The target is the universal stress protein UspE from Planctomycetia, possibly a single domain of it. The site spans a helix, a strand and neighbouring loops, where hydrophobic side chains lie among charged ones, mostly acidic. The binder is a 71-residue minibinder with two helices.

Target sequence: MASLFNHLLVPLDFTPKNAAALRVALDMAKQNNARVTLMHVVETIDYADDEEIAAFYETLKKRARAKLESYAESFHDAKLSVAVKIVMGKTSRGIVSYAMQKDIDLVILSSHKVKLDEAPKGWATLSYQVSILCQCPVLLVK

Starting binder: KKTKAEIQAEMLKRLRPVLEKKMAKDLEEAGATGGPNPKDYESMLKEMVEKLERALDRVDGLEDEEEEEKQ

Backbone model:
Amino acid sequence: MASLFNHLLVPLDFTPKNAAALRVALDMAKQNNARVTLMHVVETIDYADDEEIAAFYETLKKRARAKLESYAESFHDAKLSVAVKIVMGKTSRGIVSYAMQKDIDLVILSSHKVKLDEAPKGWATLSYQVSILCQCPVLLVK
Amino acid sequence: KKTKAEIQAEMLKRLRPVLEKKMAKDLEEAGATGGPNPKDYESMLKEMVEKLERALDRVDGLEDEEEEEKQ
Repeated sequence: MASLFNHLLVPLDFTPKNAAALRVALDMAKQNNARVTLMHVVETIDYADDEEIAAFYETLKKRARAKLESYAESFHDAKLSVAVKIVMGKTSRGIVSYAMQKDIDLVILSSHKVKLDEAPKGWATLSYQVSILCQCPVLLVK
Repeated sequence: KKTKAEIQAEMLKRLRPVLEKKMAKDLEEAGATGGPNPKDYESMLKEMVEKLERALDRVDGLEDEEEEEKQ
């Protein structure tokens, strides 16, 4: 019988809330000996085919890859299979498409805490969009 | 390094006129009256520049200090 959660996708936006998602992903990957992909989506603008704008994005991709590799060190230290991936485009679309194409079986996202006495906000947030669109389980870490 | 912040500002400063030129060319090539009015173009340009700025800030603001070789 195939085990679950063997290939985890952890999208990162390089904000402090990513720390919780990374910890959950590391703990789960240790328990399941899962493969982990750390991803960052570089959102593009309309004129990204211009030579100077393309060079700017190449600089961003190099720097983003370095940040992802630094996050990957904890997974390497735990002797887990970890990869880093940079995707260009729209963030929710990039996450959903990659998860489908690579047979990701769990997406782990950072999410904002919402208090019970507040009106619901952020229904158009990334975490809600990905949760609705993904065909695999999505874990929201608060 | 403080120079990283200056490099970021210089990169964004170079990109704004490139975007302005591209948007102006698209408006002229539309030729017809169907495109956004000039007020809409200013708002679109502002959003694009802000997206580039945010993307750069996220990548540089937290991690570039690790190359603090003194270096």

Nothing here has been assayed: all structures and effects on binding are a model's predictions. Each design mutates the parent, meaning the best binder so far.

## Design 1: Asp26 to Leu

Binder Asp26, in helix 1, lies against target Tyr47 and hydrogen-bonds to it. With Leu here, the modelled complex seems more loosely bound. No reliable pose emerges, but Leu cannot form the hydrogen bond, which may explain the loss.

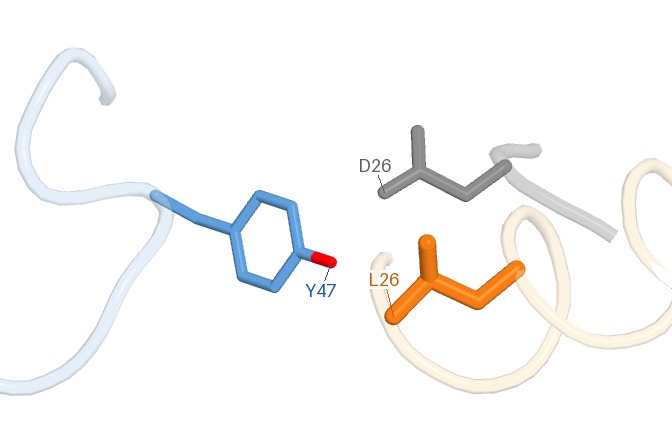
Asp26 to Leu beside target Tyr47, with the old side chain gray, the new one orange and the target blue. Dashes in these pictures mark polar contacts in a single prediction; some don't hold up in repeat predictions, and the text doesn't count them.

## Design 2: Leu19 to Gln, Lys51 to Gln

Binder Leu19 (helix 1) touches target Ile45 and Ile53, and binder Lys51 (helix 2) also meets Ile45. The prediction for this pair is that binding is down. The pose is uncertain. A polar amide probably suits the isoleucines less than Leu does, though the mutations are not tested separately.

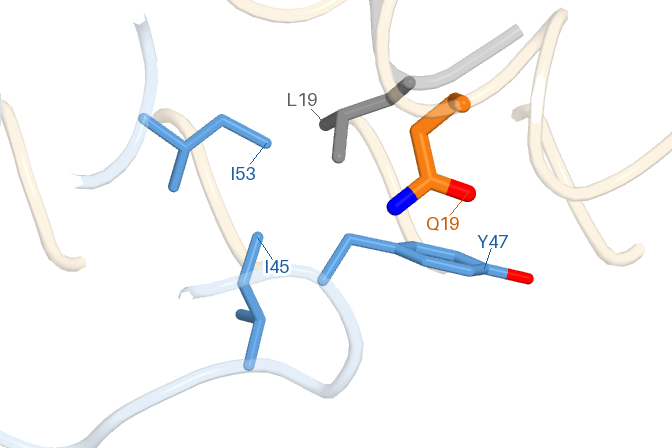
Leu19 to Gln, laid onto the parent's pose, with target Ile45, Tyr47 and Ile53.

## Design 3: Asp26 to Gln, Asp60 to Asn

Binder Asp26 hydrogen-bonds to target Tyr47, while Asp60 in helix 2 forms a salt bridge with target Arg63. With both turned into amides, predicted binding moves downward. The model cannot place the binder firmly. Amides can still hydrogen-bond, so the missing charge may matter at either position.

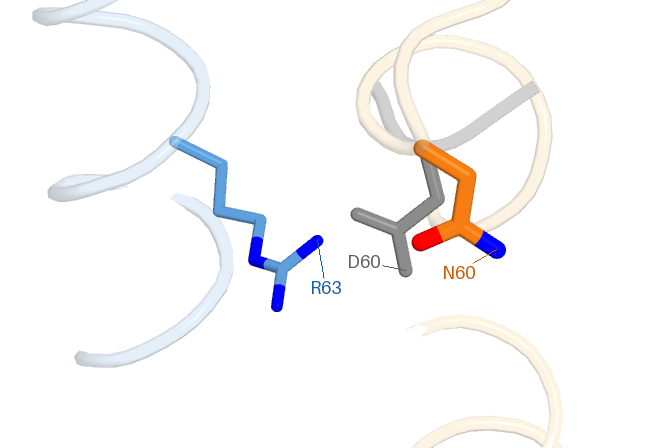
Asp60 to Asn beside target Arg63.

## Design 4: Arg14 to Phe, Leu15 to Tyr

In helix 1, binder Arg14 makes a salt bridge with target Glu52, and Leu15 rests against target Glu52, Ile53 and Phe56. Set against the parent, this variant is a weaker predicted binder. Its contacts are unresolved; the loss of charge or crowding by the new rings could be responsible.

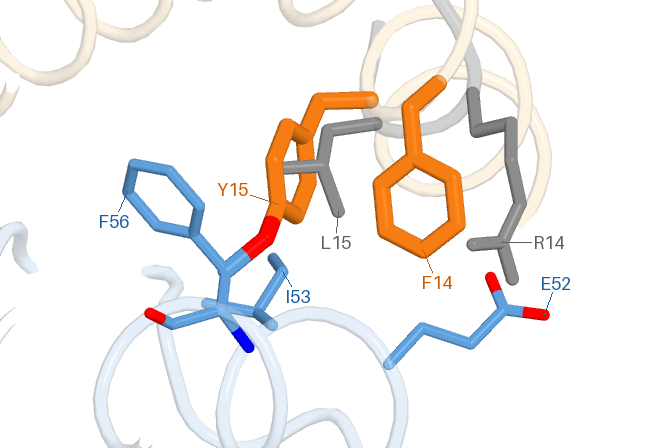
Arg14 to Phe and Leu15 to Tyr with target Glu52, Ile53 and Phe56.

## Design 5: Asp26 to Gln, Arg58 to Asn

Binder Asp26 contacts target Tyr47. Binder Arg58, in helix 2, has a salt bridge to target Asp13 and a backbone hydrogen bond to target Lys67. After these mutations, computed affinity is lower, with no dependable pose. Every replacement of Asp26 so far accompanies a loss, which points to that position without clearing Asn58.

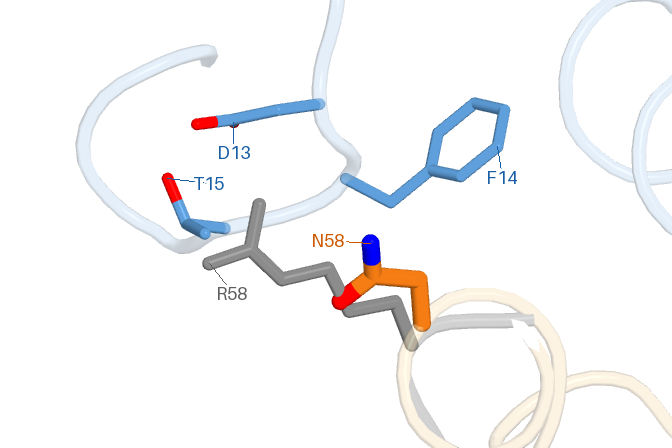
Arg58 to Asn with target Asp13, Phe14 and Thr15.

## Design 6: Leu52 to Val, Asp60 to Glu

Binder Leu52, in helix 2, sits among target Ile45, Phe56 and Tyr57, and binder Asp60 pairs with target Arg63. The model classes this mutant as affinity-reducing and leaves its placement in doubt. Both mutations keep the chemistry but alter reach: Val may underfill the patch, or Glu may misalign the salt bridge.

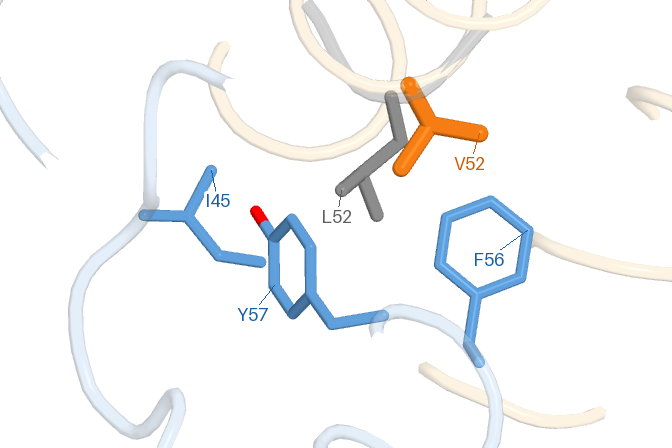
Leu52 to Val with target Ile45, Phe56 and Tyr57.

## Design 7: Lys51 to Ile

Binder Lys51 leans on target Ile45. With Ile in its place, the modelled complex seems more tightly bound, and this design becomes the parent.

Ile51 touches target Glu43 as well as Ile45, and binder Arg54 gains a salt bridge to Glu43. Binder Met48 loses contact with target Asp46, and binder Val59 its backbone hydrogen bond to target Lys67. A branched hydrophobic side chain probably covers Ile45 better than flexible, charged Lys.

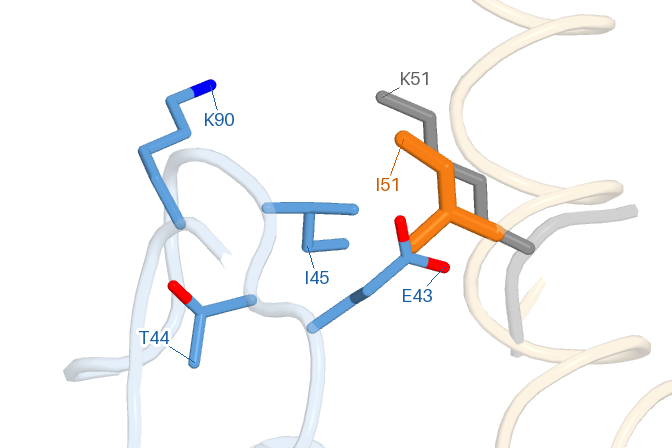
Lys51 to Ile with target Glu43, Thr44, Ile45 and Lys90.

## Design 8: Arg58 to Gln

In the new parent, binder Arg58 only grazes target Asp13, Phe14, His40 and Lys67. The call for Gln is that predicted binding is flat, so the parent stays. Gln58 settles against target His40, suggesting that a neutral polar side chain can serve in this setting.

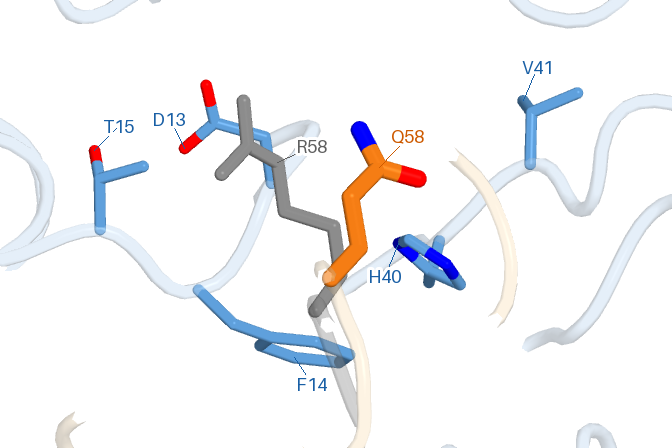
Arg58 to Gln with target Asp13, Phe14 and His40.

## Design 9: Arg58 to Phe

The same binder Arg58, in light contact around target Phe14 and His40, now becomes aromatic. Predicted binding heads sharply downward, and no trustworthy pose is found. Since Gln is tolerated, a rigid nonpolar ring is a likelier cause than the missing charge.

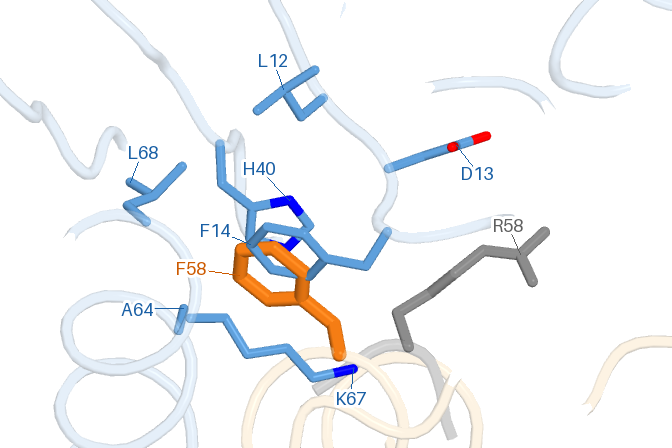
Arg58 to Phe, laid onto the parent's pose, with target Asp13, Phe14, His40 and Lys67.

## Design 10: Met44 to Arg

Binder Met44, in helix 2, has no consistent contact with the target. The Arg variant is predicted to be a stronger binder than the parent and is carried forward. Arg44 forms a salt bridge with target Asp46, so the gain probably comes from a long cationic side chain reaching the acidic loop.

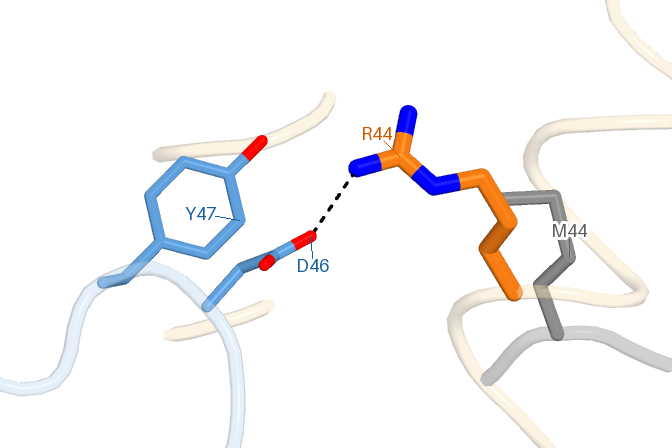
Met44 to Arg with target Asp46 and Tyr47.

## Design 11: Leu15 to Ala, Met48 to Ile

Binder Leu15 touches target Glu52, Ile53 and Phe56, and binder Met48 (helix 2) touches target Ile45 and Tyr47. After both mutations, expected affinity is lower.

Ile48 keeps its partners, but Ala15 only brushes Ile53 and Phe56. Binder Arg14 and Leu19 gain packing against target Glu52 and Tyr47, while binder Asp60 loses packing against target Arg63. The gap left by Ala is a plausible cause, though it is not isolated.

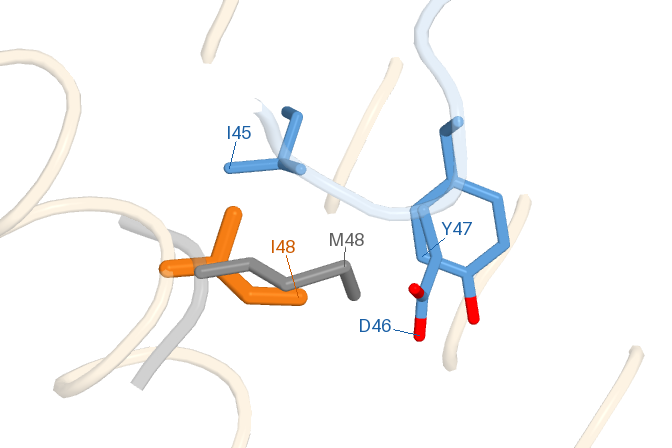
Met48 to Ile with target Ile45, Asp46 and Tyr47.

## Design 12: Leu12 to Trp, Ile51 to Asp

Binder Leu12 (helix 1) just reaches target Phe56, and binder Ile51 covers target Glu43 and Ile45. The prediction classes this mutant as strongly affinity-reducing, with no settled pose. Asp would put negative charge near Glu43 and uncover Ile45, although bulky Trp may also contribute.

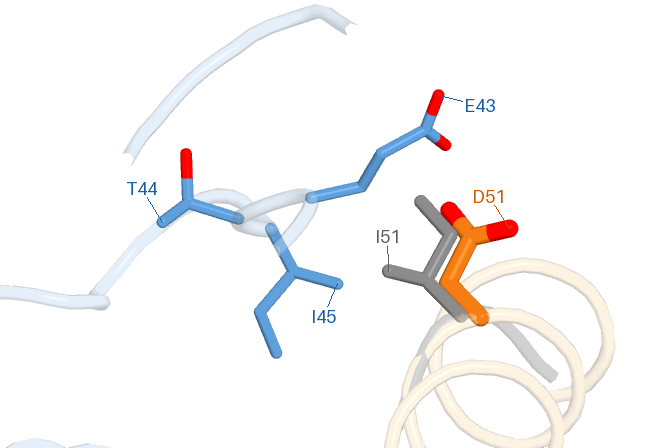
Ile51 to Asp with target Glu43, Thr44 and Ile45.

## Design 13: Met23 to Tyr, Ile51 to Glu

Binder Met23 (helix 1) lies against target Tyr47, and binder Ile51 against target Glu43 and Ile45. With Tyr and Glu, the modelled complex seems far more loosely bound, and its geometry is unclear. As in design 12, repulsion from Glu43 is plausible, but the accompanying mutation prevents a firm assignment.

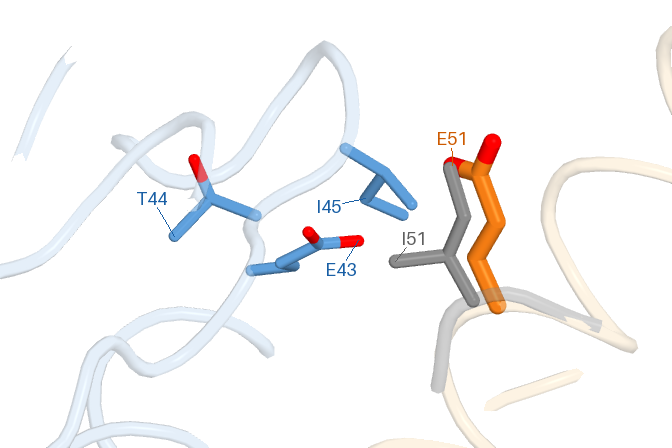
Ile51 to Glu with target Glu43, Thr44 and Ile45.

## Design 14: Pro17 to Gly, Ala55 to Asn

Binder Pro17 (helix 1) makes no stable target contact, and binder Ala55 (helix 2) only skims target Leu60. The model's call is that binding is up, and both mutations enter the parent.

Asn55 hydrogen-bonds to the backbone of target Glu43 and fits against Glu43 and Leu60. Binder Arg58 gains a salt bridge to Glu43 and binder Leu19 reaches target Tyr47, while binder Leu56 leaves Leu60. The new polar contacts could explain the gain, but removing a proline from a helix may matter too.

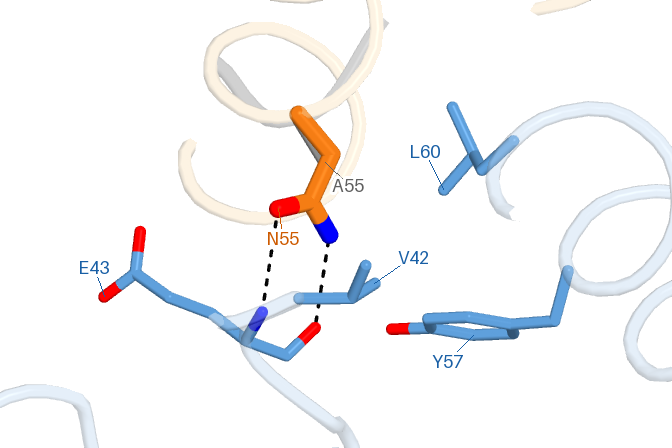
Ala55 to Asn with target Val42, Glu43, Tyr57 and Leu60.

## Design 15: Leu12 to Ile, Lys22 to Leu

Binder Leu12 now has no regular partner. Binder Lys22 (helix 1) lies along target Tyr47 and Asp50, forming a salt bridge with the latter. Predicted binding moves upward, and both mutations are kept.

Ile12 stays off the interface. Leu22 retains Tyr47 and Asp50 without the salt bridge, and binder Leu15 loses target Glu52 and Ile53. These contacts do not explain the gain, though Leu may suit the Tyr47 ring better.

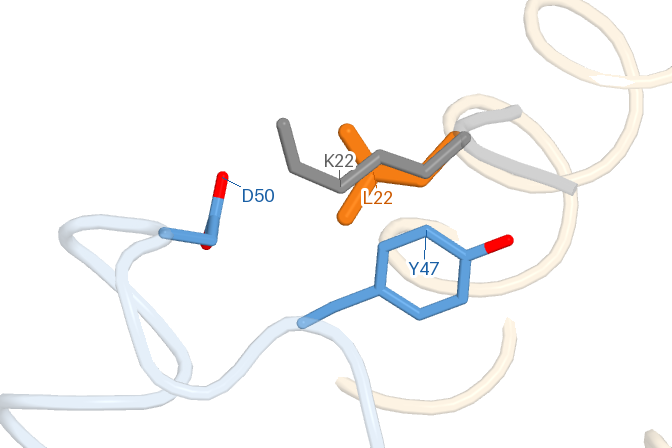
Lys22 to Leu with target Tyr47 and Asp50.

## Design 16: Arg14 to His

Binder Arg14 holds its salt bridge to target Glu52. Against the parent, the His variant is predicted to be a much weaker binder. His14 hydrogen-bonds to target Asp50 and Glu52 and touches both, along with Ile53. His is mostly uncharged, and its added contacts apparently cannot replace the ion pair.

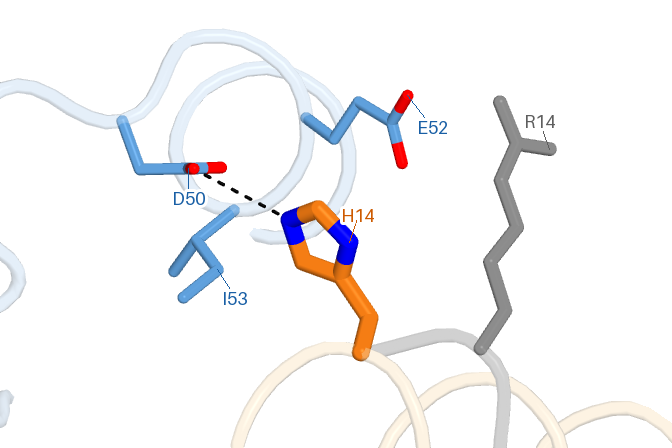
Arg14 to His with target Asp50, Glu52 and Ile53.

## Design 17: Glu69 to Ala

Binder Glu69, near the end of helix 2, has no lasting target contact. After mutation to Ala, computed affinity is about the same, and the parent is retained. Ala69 also finds no partner, as expected for a position outside the interface.

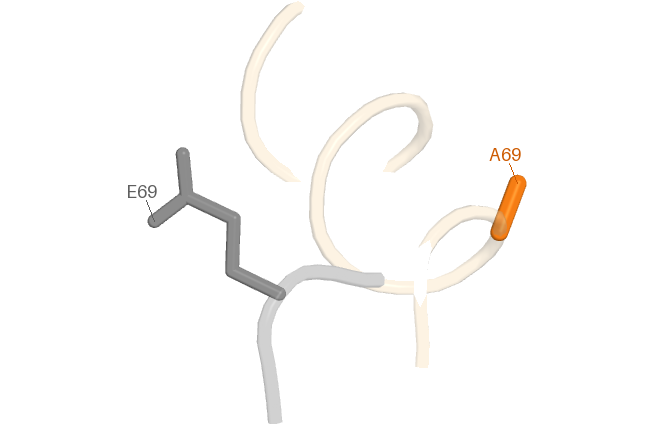
Glu69 to Ala, with the parent laid onto the new pose and no target residue near enough to draw.

## Design 18: Arg14 to His, Gly34 to Ser

Binder Arg14 pairs with target Glu52, while Gly34, in the binder's loop, has no regular partner. The model classes this mutant as strongly affinity-reducing.

His14 hydrogen-bonds to target Asp50 and touches Asp50, Glu52 and Ile53; Ser34 stays clear. Among other shifts, binder Leu15, Val18 and Leu19 lose target Phe56, Glu52 and Ile45, respectively. Design 16 suggests that His14 alone is enough for such a drop.

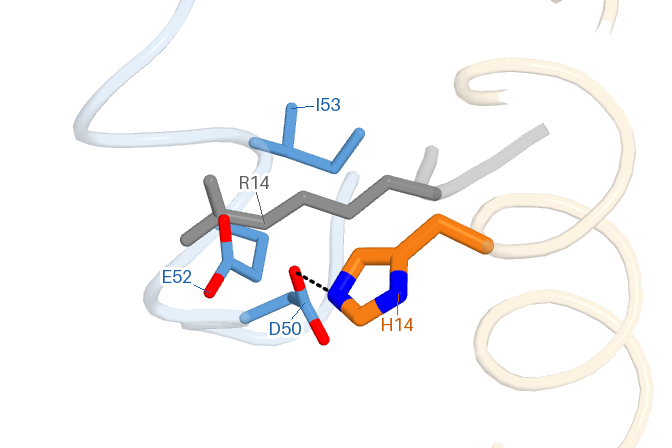
Arg14 to His, with the parent laid onto the new pose, beside target Asp50, Glu52 and Ile53.

## Design 19: Lys46 to Asp

Binder Lys46, in helix 2, makes no persistent target contact. With Asp, predicted binding turns steeply downward. The new residue has no partner either, yet binder Asn55, Arg58 and Asp60 lose packing against target Glu43, His40 and Arg63, respectively, with some packing gained elsewhere. Direct contacts do not explain this; Asp may destabilize the helix or be repelled by the acidic site.

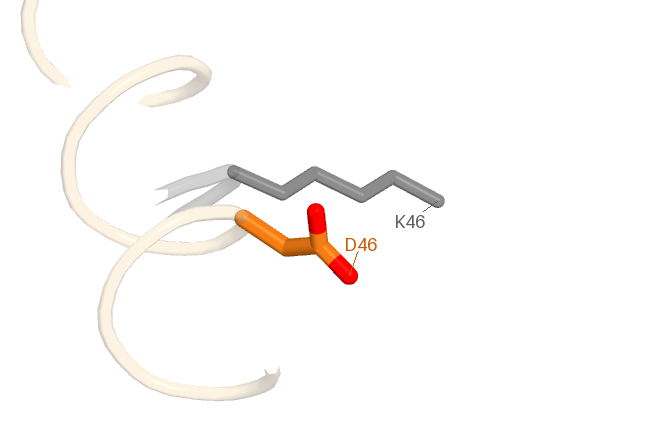
Lys46 to Asp, with no target residue near enough to draw.

## The resulting binder

Design 15 is the best overall and is predicted to bind far better than the start, with a confidently modelled interface. It carries Leu12 to Ile, Pro17 to Gly, Lys22 to Leu, Met44 to Arg, Lys51 to Ile and Ala55 to Asn.

Final binder: KKTKAEIQAEMIKRLRGVLEKLMAKDLEEAGATGGPNPKDYESRLKEMVEILERNLDRVDGLEDEEEEEKQ

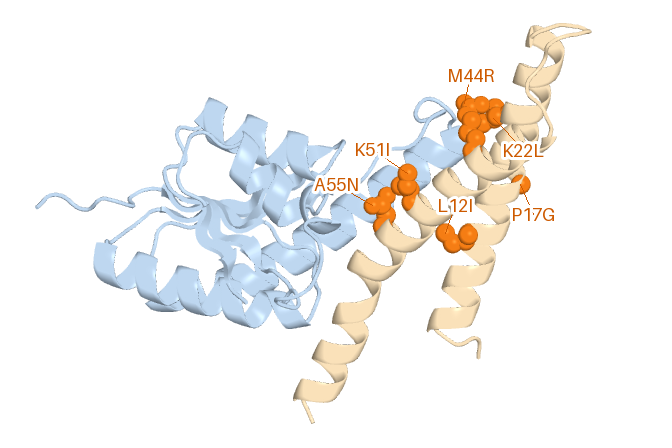
The final complex, with the target pale blue, the binder pale orange and side chains that differ from the start as orange spheres.

## What this target wants

The predictions favor hydrophobic cover for target Ile45, Tyr47, Ile53 and Phe56. Binder Met11, Leu15, Val18, Leu19, Leu22 and Met23 supply it from helix 1, and Met48, Ile51, Leu52 and Leu56 from helix 2. Of these, only Ile51 shows its benefit in a single mutation.

Around that core they favor Arg at binder positions 14 and 44, facing target Glu52 and Asp46. Target Glu43 is met by binder Arg54, Arg58 and, at its backbone, Asn55. Binder acids fit where they have a partner: Asp26 with target Tyr47 and, less certainly, Asp60 with target Arg63.

On the binder, the predictions disfavor His14, Leu26, Asp46 and Phe58. Paired mutations also argue, less directly, against an acid at 51, a polar residue at 19, aromatic rings at 14 and 15, and smaller side chains at 15 or 52.